# Designing an Antibody Fv Against a DUF2922 Domain, Swap by Swap

The target is a DUF2922 domain-containing protein from Natronincola peptidivorans, possibly a single domain of it.

Target sequence: MNRRLRLLFKTTEGRTVALNIADPKDNLEVSEVQQAMQIILDENAVQTSYGELDEIHSAYIIETTTDTLIEAV

Starting antibody Fv, heavy chain then light chain, each numbered sequentially: VH: QVQLQQSGAEVKKPGESLKISCEASGYKGDDLRIGWVRQMPGKGLEWMGIIYMEDSETRYSPPFQGQVTITADRSITTAYLEWSSLKASDTAMYYCARVRKFMGSLQLDPWGQGTLVTVSS VL: DIQMTQSPDSLAVSLGERATINCESSQTLYNSEYKSNFLAWYQQKPGQPPKLLISWASVRRSGVPDRFSGSGSGTSFTLTISSLQAEDVAVYYCQQSLELPLTFGQGTRLEIK

Computed backbone of the complex, before any changes:
């Protein structure tokens, strides 16, 4: 199972951009995610082609599984 | 970063009209939200209302409904607070603040520097 | 509308001691979609505009010293300053961030004893 934490921000140009964090811990609390996103935003740590990060939009976990129907050789 | 610059202090007489401004810079999107907060001398913060810059929709706190008018000029990214007829009780510091939406939570950041309005005979 | 009540109205605390400010709301501030309490804390130093300190009841803004902490849930919240410093002299406000119209507590004036 492949797990990613997707953090969505809005930029100063009104666009939504995503940051993906690989292998998030299993017991991740909402406040921990909020704290991380707040730090990323306040430190202006990420530059985008759509301006600076400006607002915290949402966050969610994406879990992906692969069910192989036909094996390669 | 978004910054808010307010117009300068005002000294007025009762019955006069007034329009004070809050100019935003550092934001290019069309979904900017500006709120107004009153602070009477020696008192706490009072929410007055909000304007959505995109469509000029306004929402007022009940005590201020019909007492002031919040407007905007999108071409210069500026919100206004207007009185048609000032009263001495309108003497206060007036702040604008950006209303940011953080996962649904409405938070005020940044704040303008404030506009002191003094209304006296 | 959601009414916000702070206690005490004023508080004097010695340098290095703990200061505790309480905030009560007339209805729950918990938002089930985001699993968070929608309460913000502001600091207003003399002659300055308010400054946002804490969001979602407990999450500090960057640059806010870790001696500031927020806690509580539902209708009852607390701002704690674990070791008071001289620069912490201010009026502190809670604000419900759940719905319009936004509402503030009446403020708590914090002074050095």
């Amino acid at each position: 199972m492949n797990r990613r934490l997707r953090l969505l921000f809005k930029t100063t140009e009104g666009r939504t951009v995503a940051l993906n964090i690989a292998d998030p811990k299993d017991n991740l609390e909402v406040s921990e995610v909020q704290q991380a996103m707040q730090i990323i935003l306040d430190e202006n740590a990420v530059q985008t082609s759509y301006g600076e990060l400006d607002e915290i939009h949402s966050a969610y976990i994406i879990e992906t599984t692969t069910d192989t129907l036909i094996e390669a050789v | 970063q978004v910054q808010l610059q307010q117009s300068g202090a005002e000294v007025k007489k009762p019955g006069e009209s007034l329009k004070i401004s809050c100019e935003a810079s550092g934001y290019k999107g069309d979904d900017l939200r500006i709120g107004w907060v009153r602070q009477m001398p020696g008192k706490g913060l009072e929410w007055m209302g909000i304007i959505y810059m995109e469509d000029s929709e306004t929402r007022y706190s009940p005590p201020f409904q019909g007492q002031v008018t919040i407007t905007a000029d999108r071409s210069i990214t500026t919100a206004y607070l207007e009185w048609s007829s000032l009263k001495a009780s309108d003497t206060a510091m007036y702040y604008c603040a950006r209303v940011r939406k953080f996962m649904g939570s409405l938070q005020l950041d940044p704040w303008g520097q404030g506009t002191l309005v003094t209304v006296s005979s | 509308d959601i009414q916000m009540t702070q206690s005490p109205d004023s508080l004097a605390v010695s340098l290095g001691e703990r200061a505790t400010i309480n905030c009560e709301s007339s209805q729950t501030l918990y938002n089930s979609e985001y699993k968070s309490n929608f309460l913000a804390w502001y600091q207003q130093k003399p002659g300055q505009p308010p400054k946002l300190l804490i969001s979602w009841a407990s999450v500090r803004r960057s640059g806010v010293p870790d001696r500031f902490s927020g806690s509580g849930s539902g209708t009852s919240f607390t701002l704690t300053i674990s070791s008071l410093q001289a620069e912490d002299v201010a009026v502190y406000y809670c604000q419900q961030s759940l719905e319009l119209p936004l509402t503030f507590g009446q403020g708590t004036r914090l002074e050095i004893k």

Every structure and every verdict below was computed, not measured at the bench.

## 1. Heavy-chain Gly29 and Phe102

The first mutant carried heavy-chain p.Gly29Lys and p.Phe102Trp. Gly29, in CDR-H1, paired backbone to backbone with target Thr12. Phe102, in CDR-H3, packed against target Leu41, Glu55 and Ile56.

This mutant was less likely to bind, by the model, so the starting design remained the incumbent. Trp102 kept Phe102's contacts and added target Gln38, but Lys29 made only slight contact with Thr12. Heavy-chain Tyr27 also lost its packing on target Asp54, and light-chain Arg60 its backbone hydrogen bond to target Gln35. The larger ring probably didn't make up for those losses.

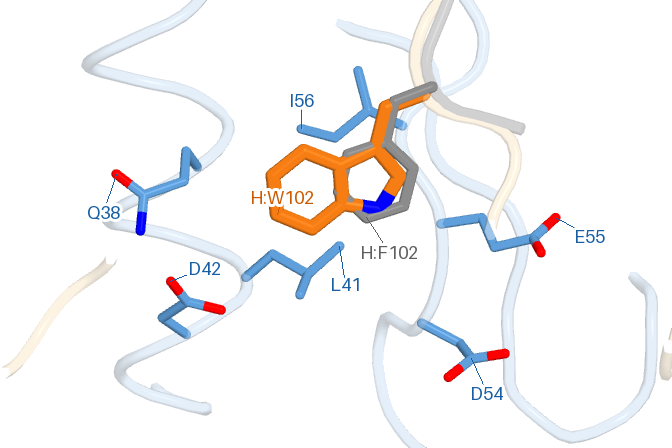
Heavy-chain p.Phe102Trp near target Gln38, Leu41, Asp42, Asp54, Glu55 and Ile56, with the old side chain gray, the new one orange and the target blue. These views use one predicted model apiece and draw its polar contacts as dashes; a bond that most other predictions lack is treated as absent in the text.

## 2. Light-chain Arg60 and Arg61

Next came two neighbors in CDR-L2, light-chain p.Arg60Gln and p.Arg61Tyr. Arg60 used its backbone to hydrogen-bond target Gln35. Arg61 lay over target Gln38 and formed a salt bridge with target Asp42.

By the model, this mutant was about as likely to bind as the incumbent, which stayed in place. Tyr61 still packed on Gln38 but had no charge to offer Asp42, and Gln60 touched the target only lightly. Light-chain Trp56 gained packing on target Ile56, while heavy-chain Gln1 lost a backbone hydrogen bond to target Glu52. Tyrosine's broad ring may have partly covered for the missing charge.

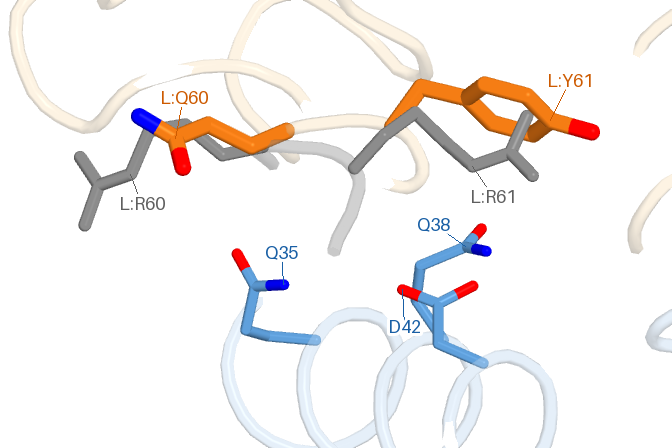
Light-chain p.Arg61Tyr and p.Arg60Gln near target Gln35, Gln38 and Asp42.

## 3. Heavy-chain Gly29 and Met103

This mutant combined heavy-chain p.Gly29Ser with p.Met103Phe. Gly29 still had its backbone pairing with target Thr12. Met103, in CDR-H3, paired backbone to backbone with target Ile56 and packed on Ile56 and Ser58.

The model saw no real difference in the likelihood of binding, and neither swap was kept. Both backbone pairings survived. Ser29 added packing on target Glu13, and Phe103 spread over target Gln34, Met37, Ile56, His57, Ser58 and Ala59. The contacts don't explain why so much extra surface brought no predicted benefit.

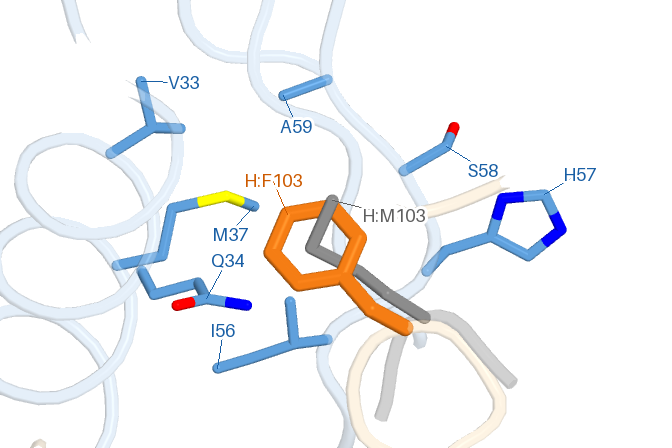
Heavy-chain p.Met103Phe near target Val33, Gln34, Met37, Ile56, His57, Ser58 and Ala59.

## 4. Light-chain Ser36 and Arg61

Here light-chain p.Ser36Gly was joined to p.Arg61Ile. Ser36, in CDR-L1, hydrogen-bonded target Gln34, and Arg61 made its packing contact with Gln38 and salt bridge with Asp42.

The mutant was far less likely to bind, by the model, and the incumbent held. The model couldn't settle on a trustworthy arrangement of the complex, so there are no new contacts to interpret. Glycine has no side chain to hydrogen-bond with, and isoleucine has no charge to set against Asp42. Either loss could have contributed, and the pair can't be untangled.

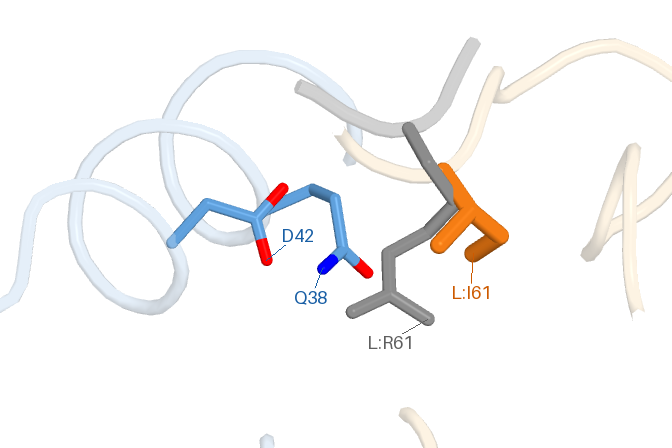
Light-chain p.Arg61Ile near target Gln38 and Asp42.

## 5. Heavy-chain Gly29 and Light-chain Tyr34

Heavy-chain p.Gly29Lys returned, this time with light-chain p.Tyr34Arg. Gly29 offered its backbone pairing to Thr12, while Tyr34, in CDR-L1, made only slight contact with target Val30.

By the model, the chance of binding was essentially unchanged, and the incumbent stayed. Lys29 now packed on target Thr12, Glu13 and Gly14, hydrogen-bonded the backbone of Thr11 and formed a salt bridge with Asp54. Arg34 touched Val30 as lightly as before. Several light-chain contacts appeared elsewhere, while heavy-chain Met103 lost its packing on Ser58. A positive charge suits Asp54, yet the contacts leave the lack of improvement unexplained.

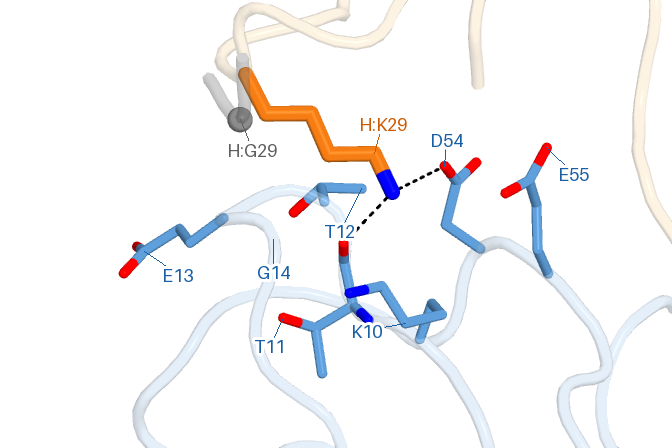
Heavy-chain p.Gly29Lys near target Lys10, Thr11, Thr12, Glu13, Gly14, Asp54 and Glu55.

## 6. Heavy-chain Phe102 and Light-chain Val59

This mutant paired heavy-chain p.Phe102Leu with light-chain p.Val59Leu. Phe102 packed on target Leu41, Glu55 and Ile56. Val59, in CDR-L2, packed on target Gln34 and Gln35.

Binding became far less likely, by the model, and both swaps were dropped. Again the predicted complex was too uncertain for its contacts to be read. Both replacements were nonpolar, like the residues they replaced, so a change in polarity can't account for the drop. Nor can the blame be divided between them.

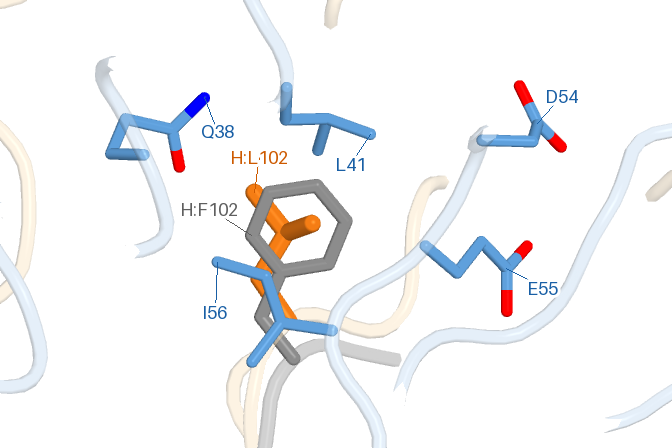
Heavy-chain p.Phe102Leu near target Gln38, Leu41, Asp54, Glu55 and Ile56.

## 7. Heavy-chain Arg33 and Phe102

Two heavy-chain swaps followed, p.Arg33Lys and p.Phe102Ser. Arg33, in CDR-H1, formed a salt bridge with target Glu55, close to where Phe102 packed.

The model judged this mutant roughly level with the incumbent, which was retained. Lys33 had no lasting contact with the target, and Ser102 only grazed Glu55 and Ile56. Light-chain Trp56 gained packing on Ile56. Lysine at least keeps a positive charge in an acidic neighborhood, which may have softened the loss. In this pairing, an aromatic ring at position 102 was not essential to the prediction.

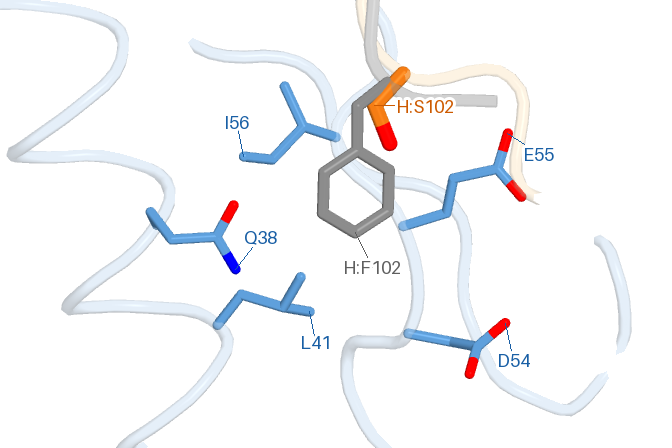
Heavy-chain p.Phe102Ser near target Gln38, Leu41, Asp54, Glu55 and Ile56.

## 8. Heavy-chain Gly29 and Light-chain Ser97

The next mutant had heavy-chain p.Gly29Met and light-chain p.Ser97Ala. Gly29 contributed its backbone pairing with Thr12. Ser97, in CDR-L3, had no stable contact with the target.

This one was more likely to bind, by the model. Both swaps were carried forward in a new incumbent. Met29 packed on target Asp54, and Ala97 remained out of contact. Heavy-chain Asp30 gained packing on Glu13 and Met103 on Gln34, while light-chain Arg60 gained a backbone hydrogen bond to Gln38. In exchange, the backbone links from heavy-chain Gln1, Lys28 and Gly29 disappeared. Methionine's long nonpolar side chain offers surface that glycine lacks, a plausible source of the gain, though the swaps weren't tested apart.

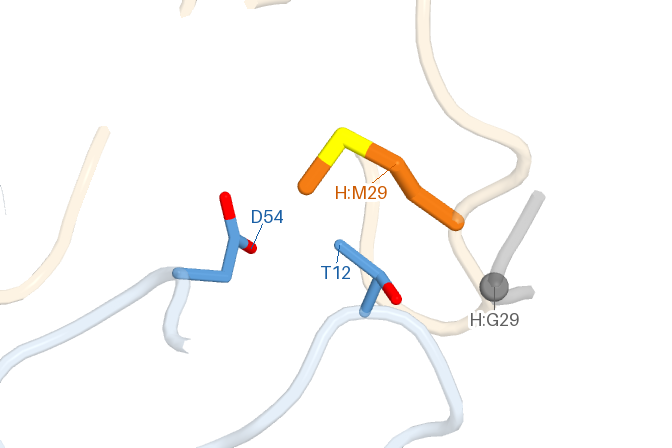
Heavy-chain p.Gly29Met near target Thr12 and Asp54, with the old binder laid onto the new pose.

## 9. Heavy-chain Asp31 and Phe102

Onto that incumbent went heavy-chain p.Asp31Leu and p.Phe102Asp. Asp31, in CDR-H1, formed a salt bridge with target Lys10. Phe102 now packed on target Leu41 and Ile56.

The model again found binding more likely, and both swaps joined the incumbent. Asp102's side chain hydrogen-bonded the backbone of Ile56 while still packing on that residue. Leu31 made only light contact with Lys10 and Gly14. Some contacts were lost, including light-chain Arg61's salt bridge with Asp42. The new polar contact at Ile56 may have helped, but the shares of Asp102 and Leu31 remain unknown.

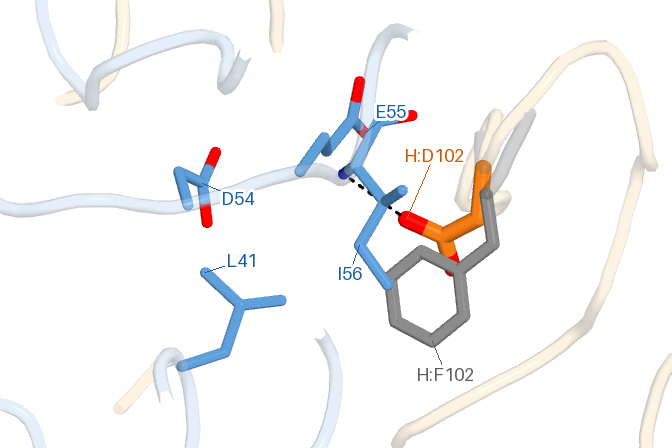
Heavy-chain p.Phe102Asp near target Leu41, Asp54, Glu55 and Ile56.

## 10. Light-chain Ser36 and Trp56

Attention moved to light-chain p.Ser36Tyr and p.Trp56Arg. Both old residues met target Gln34, Ser36 through a hydrogen bond and Trp56, in CDR-L2, through packing.

By the model, binding was far less likely, and the incumbent was unchanged. No dependable pose emerged, so the new contacts are unknown. The pair replaced a small polar residue with a bulky one and an aromatic ring with a charged chain. Either change could have upset the fit around Gln34.

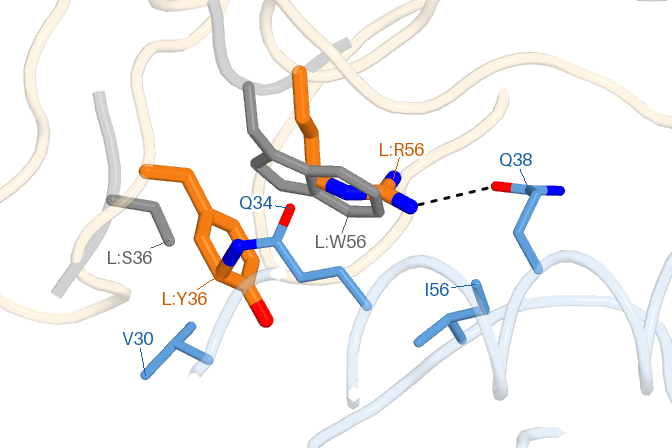
Light-chain p.Trp56Arg and p.Ser36Tyr near target Val30, Gln34, Gln38 and Ile56.

## 11. Light-chain Tyr34 and Ser55

This mutant held light-chain p.Tyr34Phe and p.Ser55Asp. Tyr34 lightly touched target Val30, His57 and Ser58. Ser55, a framework residue, made slight contact with target Gln38.

The predicted likelihood of binding hardly moved, and neither swap was adopted. Phe34 packed on Ser58, while Asp55 lost its predecessor's weak contact. Since both positions had contributed little, a small effect is unsurprising.

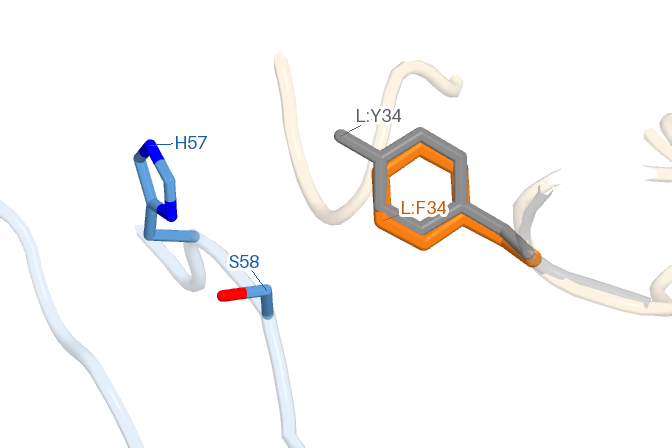
Light-chain p.Tyr34Phe near target His57 and Ser58.

## 12. Light-chain Arg61 and Ser62

Two adjacent CDR-L2 residues became tyrosines, through light-chain p.Arg61Tyr and p.Ser62Tyr. Arg61 hydrogen-bonded and packed on target Gln38, and Ser62 did the same with target Asp42.

The mutant was less likely to bind, by the model, leaving the incumbent in place. Tyr61 still packed on Gln38 and Tyr62 on Asp42, but both hydrogen bonds were gone. Packing alone probably couldn't replace those polar contacts.

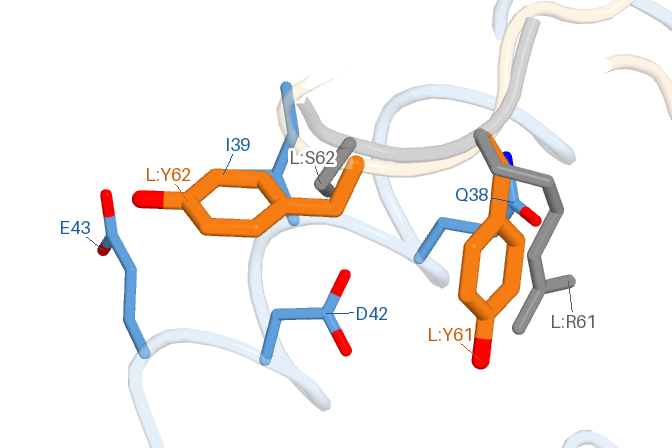
Light-chain p.Ser62Tyr and p.Arg61Tyr near target Gln38, Ile39, Asp42 and Glu43.

## 13. Light-chain Ser36 and Trp56, Again

Light-chain p.Trp56Arg came back, now with p.Ser36Gly. At stake were the same two contacts with target Gln34, the hydrogen bond from Ser36 and the packing from Trp56.

Binding was again far less likely, by the model, and the incumbent survived. Arg56 both packed on and hydrogen-bonded Gln34, but Gly36 made no stable contact. Heavy-chain Met103 lost its packing on Ser58, and light-chain Arg60 its backbone hydrogen bond to Gln38. Arginine's new hydrogen bond evidently didn't offset the loss of serine's polar group and tryptophan's aromatic surface.

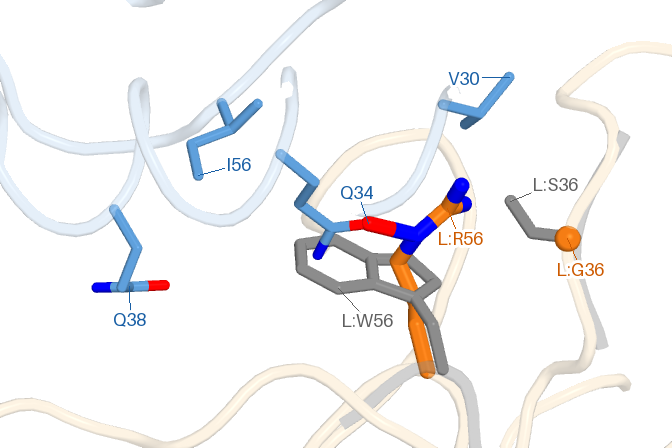
Light-chain p.Trp56Arg and p.Ser36Gly near target Val30, Gln34, Gln38 and Ile56.

## 14. Light-chain Ser55 and Arg61

The swaps here were light-chain p.Ser55Ala and p.Arg61Asp. Ser55 only brushed target Gln38, whereas Arg61 packed on it and hydrogen-bonded it.

The model made this mutant far less likely to bind, so nothing was carried forward. Asp61 sat near target Asp42, Ala55 had no steady contact, and hydrogen bonds from heavy-chain Arg98 and Arg100 and light-chain Arg60 were rearranged. Two negative charges repel, a likely part of the penalty.

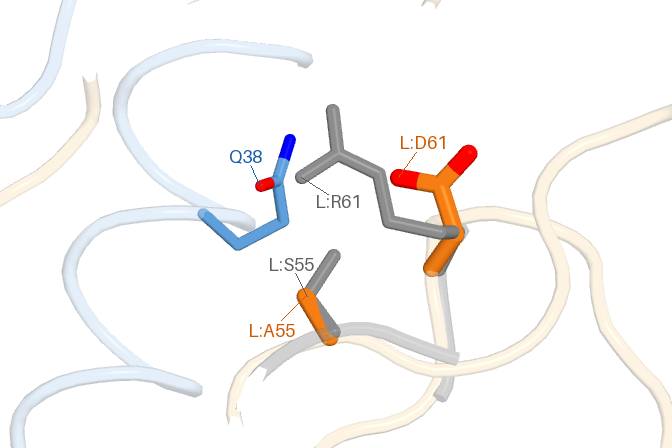
Light-chain p.Arg61Asp and p.Ser55Ala near target Gln38.

## 15. Heavy-chain Leu31 and Arg33

In CDR-H1, heavy-chain p.Leu31Trp was combined with p.Arg33Ile. Leu31 lightly touched target Lys10 and Gly14, and Arg33 held its salt bridge with Glu55.

This mutant was less likely to bind, by the model, and the incumbent stood. Trp31 packed widely, on target Lys10, Thr12, Glu13 and Gly14, but Ile33 found no steady partner. Light-chain Arg60 also lost its backbone hydrogen bond to Gln38. Isoleucine can't replace arginine's charge beside Glu55, which may have outweighed tryptophan's added packing.

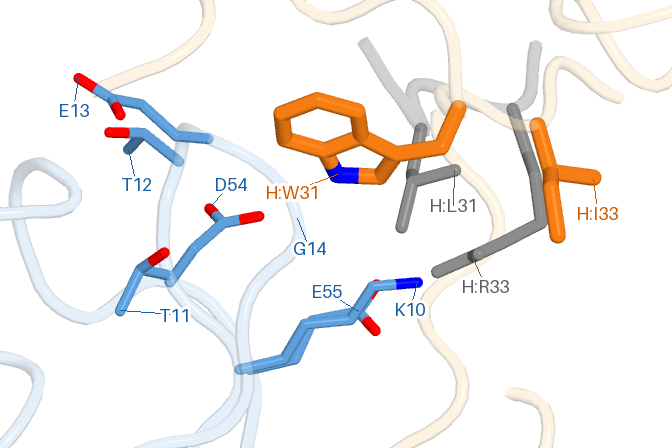
Heavy-chain p.Leu31Trp and p.Arg33Ile near target Lys10, Thr11, Thr12, Glu13, Gly14, Asp54 and Glu55.

## 16. Light-chain Arg61 and Ser62, Again

This mutant put asparagine at both CDR-L2 positions, through light-chain p.Arg61Asn and p.Ser62Asn. Arg61 packed on and hydrogen-bonded Gln38, and Ser62 did likewise with Asp42.

It was far less likely to bind, by the model, and the incumbent was kept. Asn61 preserved the hydrogen bond to Gln38 but not the packing. Asn62 still packed on Asp42, now with a backbone hydrogen bond in place of the side chain's. Asparagine is shorter than arginine and uncharged, which may explain part of the drop.

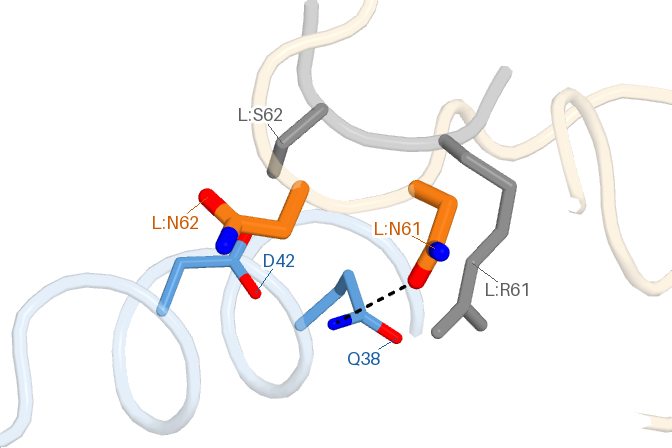
Light-chain p.Ser62Asn and p.Arg61Asn near target Gln38 and Asp42.

## The Best Design

The overall best was the mutant from trial 9, which differs from the start by heavy-chain p.Gly29Met, p.Asp31Leu and p.Phe102Asp and light-chain p.Ser97Ala. By the model, it is far more likely to bind than the starting design, and its predicted interface is confident.

Final antibody Fv, heavy chain then light chain: VH: QVQLQQSGAEVKKPGESLKISCEASGYKMDLLRIGWVRQMPGKGLEWMGIIYMEDSETRYSPPFQGQVTITADRSITTAYLEWSSLKASDTAMYYCARVRKDMGSLQLDPWGQGTLVTVSS VL: DIQMTQSPDSLAVSLGERATINCESSQTLYNSEYKSNFLAWYQQKPGQPPKLLISWASVRRSGVPDRFSGSGSGTSFTLTISSLQAEDVAVYYCQQALELPLTFGQGTRLEIK

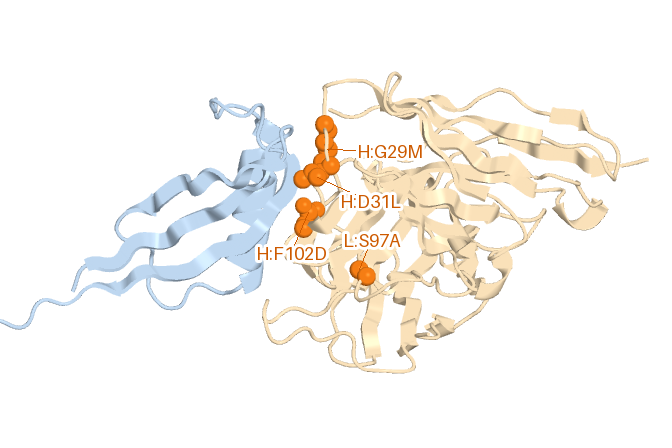
The whole final complex, with the target pale blue, the binder pale orange and the side chains that differ from the start shown as orange spheres.

## What This Target Wants From a Binder

The predictions favor a heavy chain that brings positive charge to the target's acidic Asp54 and Glu55. Arg33, Arg98 and Arg100 do this in the final design. Lysine at 33 was tolerated in one pairing, while isoleucine appeared in a weaker one. Beside them, methionine at 29 and aspartate at 102 came with the predicted gains, though each arrived with a partner. Extra bulk at 29, 31, 102 or 103 was no reliable route to improvement.

On the light chain, the predictions favor keeping small, polar Ser36 and aromatic Trp56 against target Gln34. Every mutant that changed Ser36 fell sharply, but always alongside another swap. Arg61 suits the stretch from Gln38 to Asp42, where a long, positively charged side chain can also pack. Tyrosine there was the mildest substitute, while isoleucine, asparagine and aspartate all appeared in mutants that fell far. Ser62 is best left alone, with the caveat that it was only changed together with Arg61.

The main things to avoid are negative charge near Asp42, loss of positive charge near Glu55, and judging a swap by its number of contacts alone.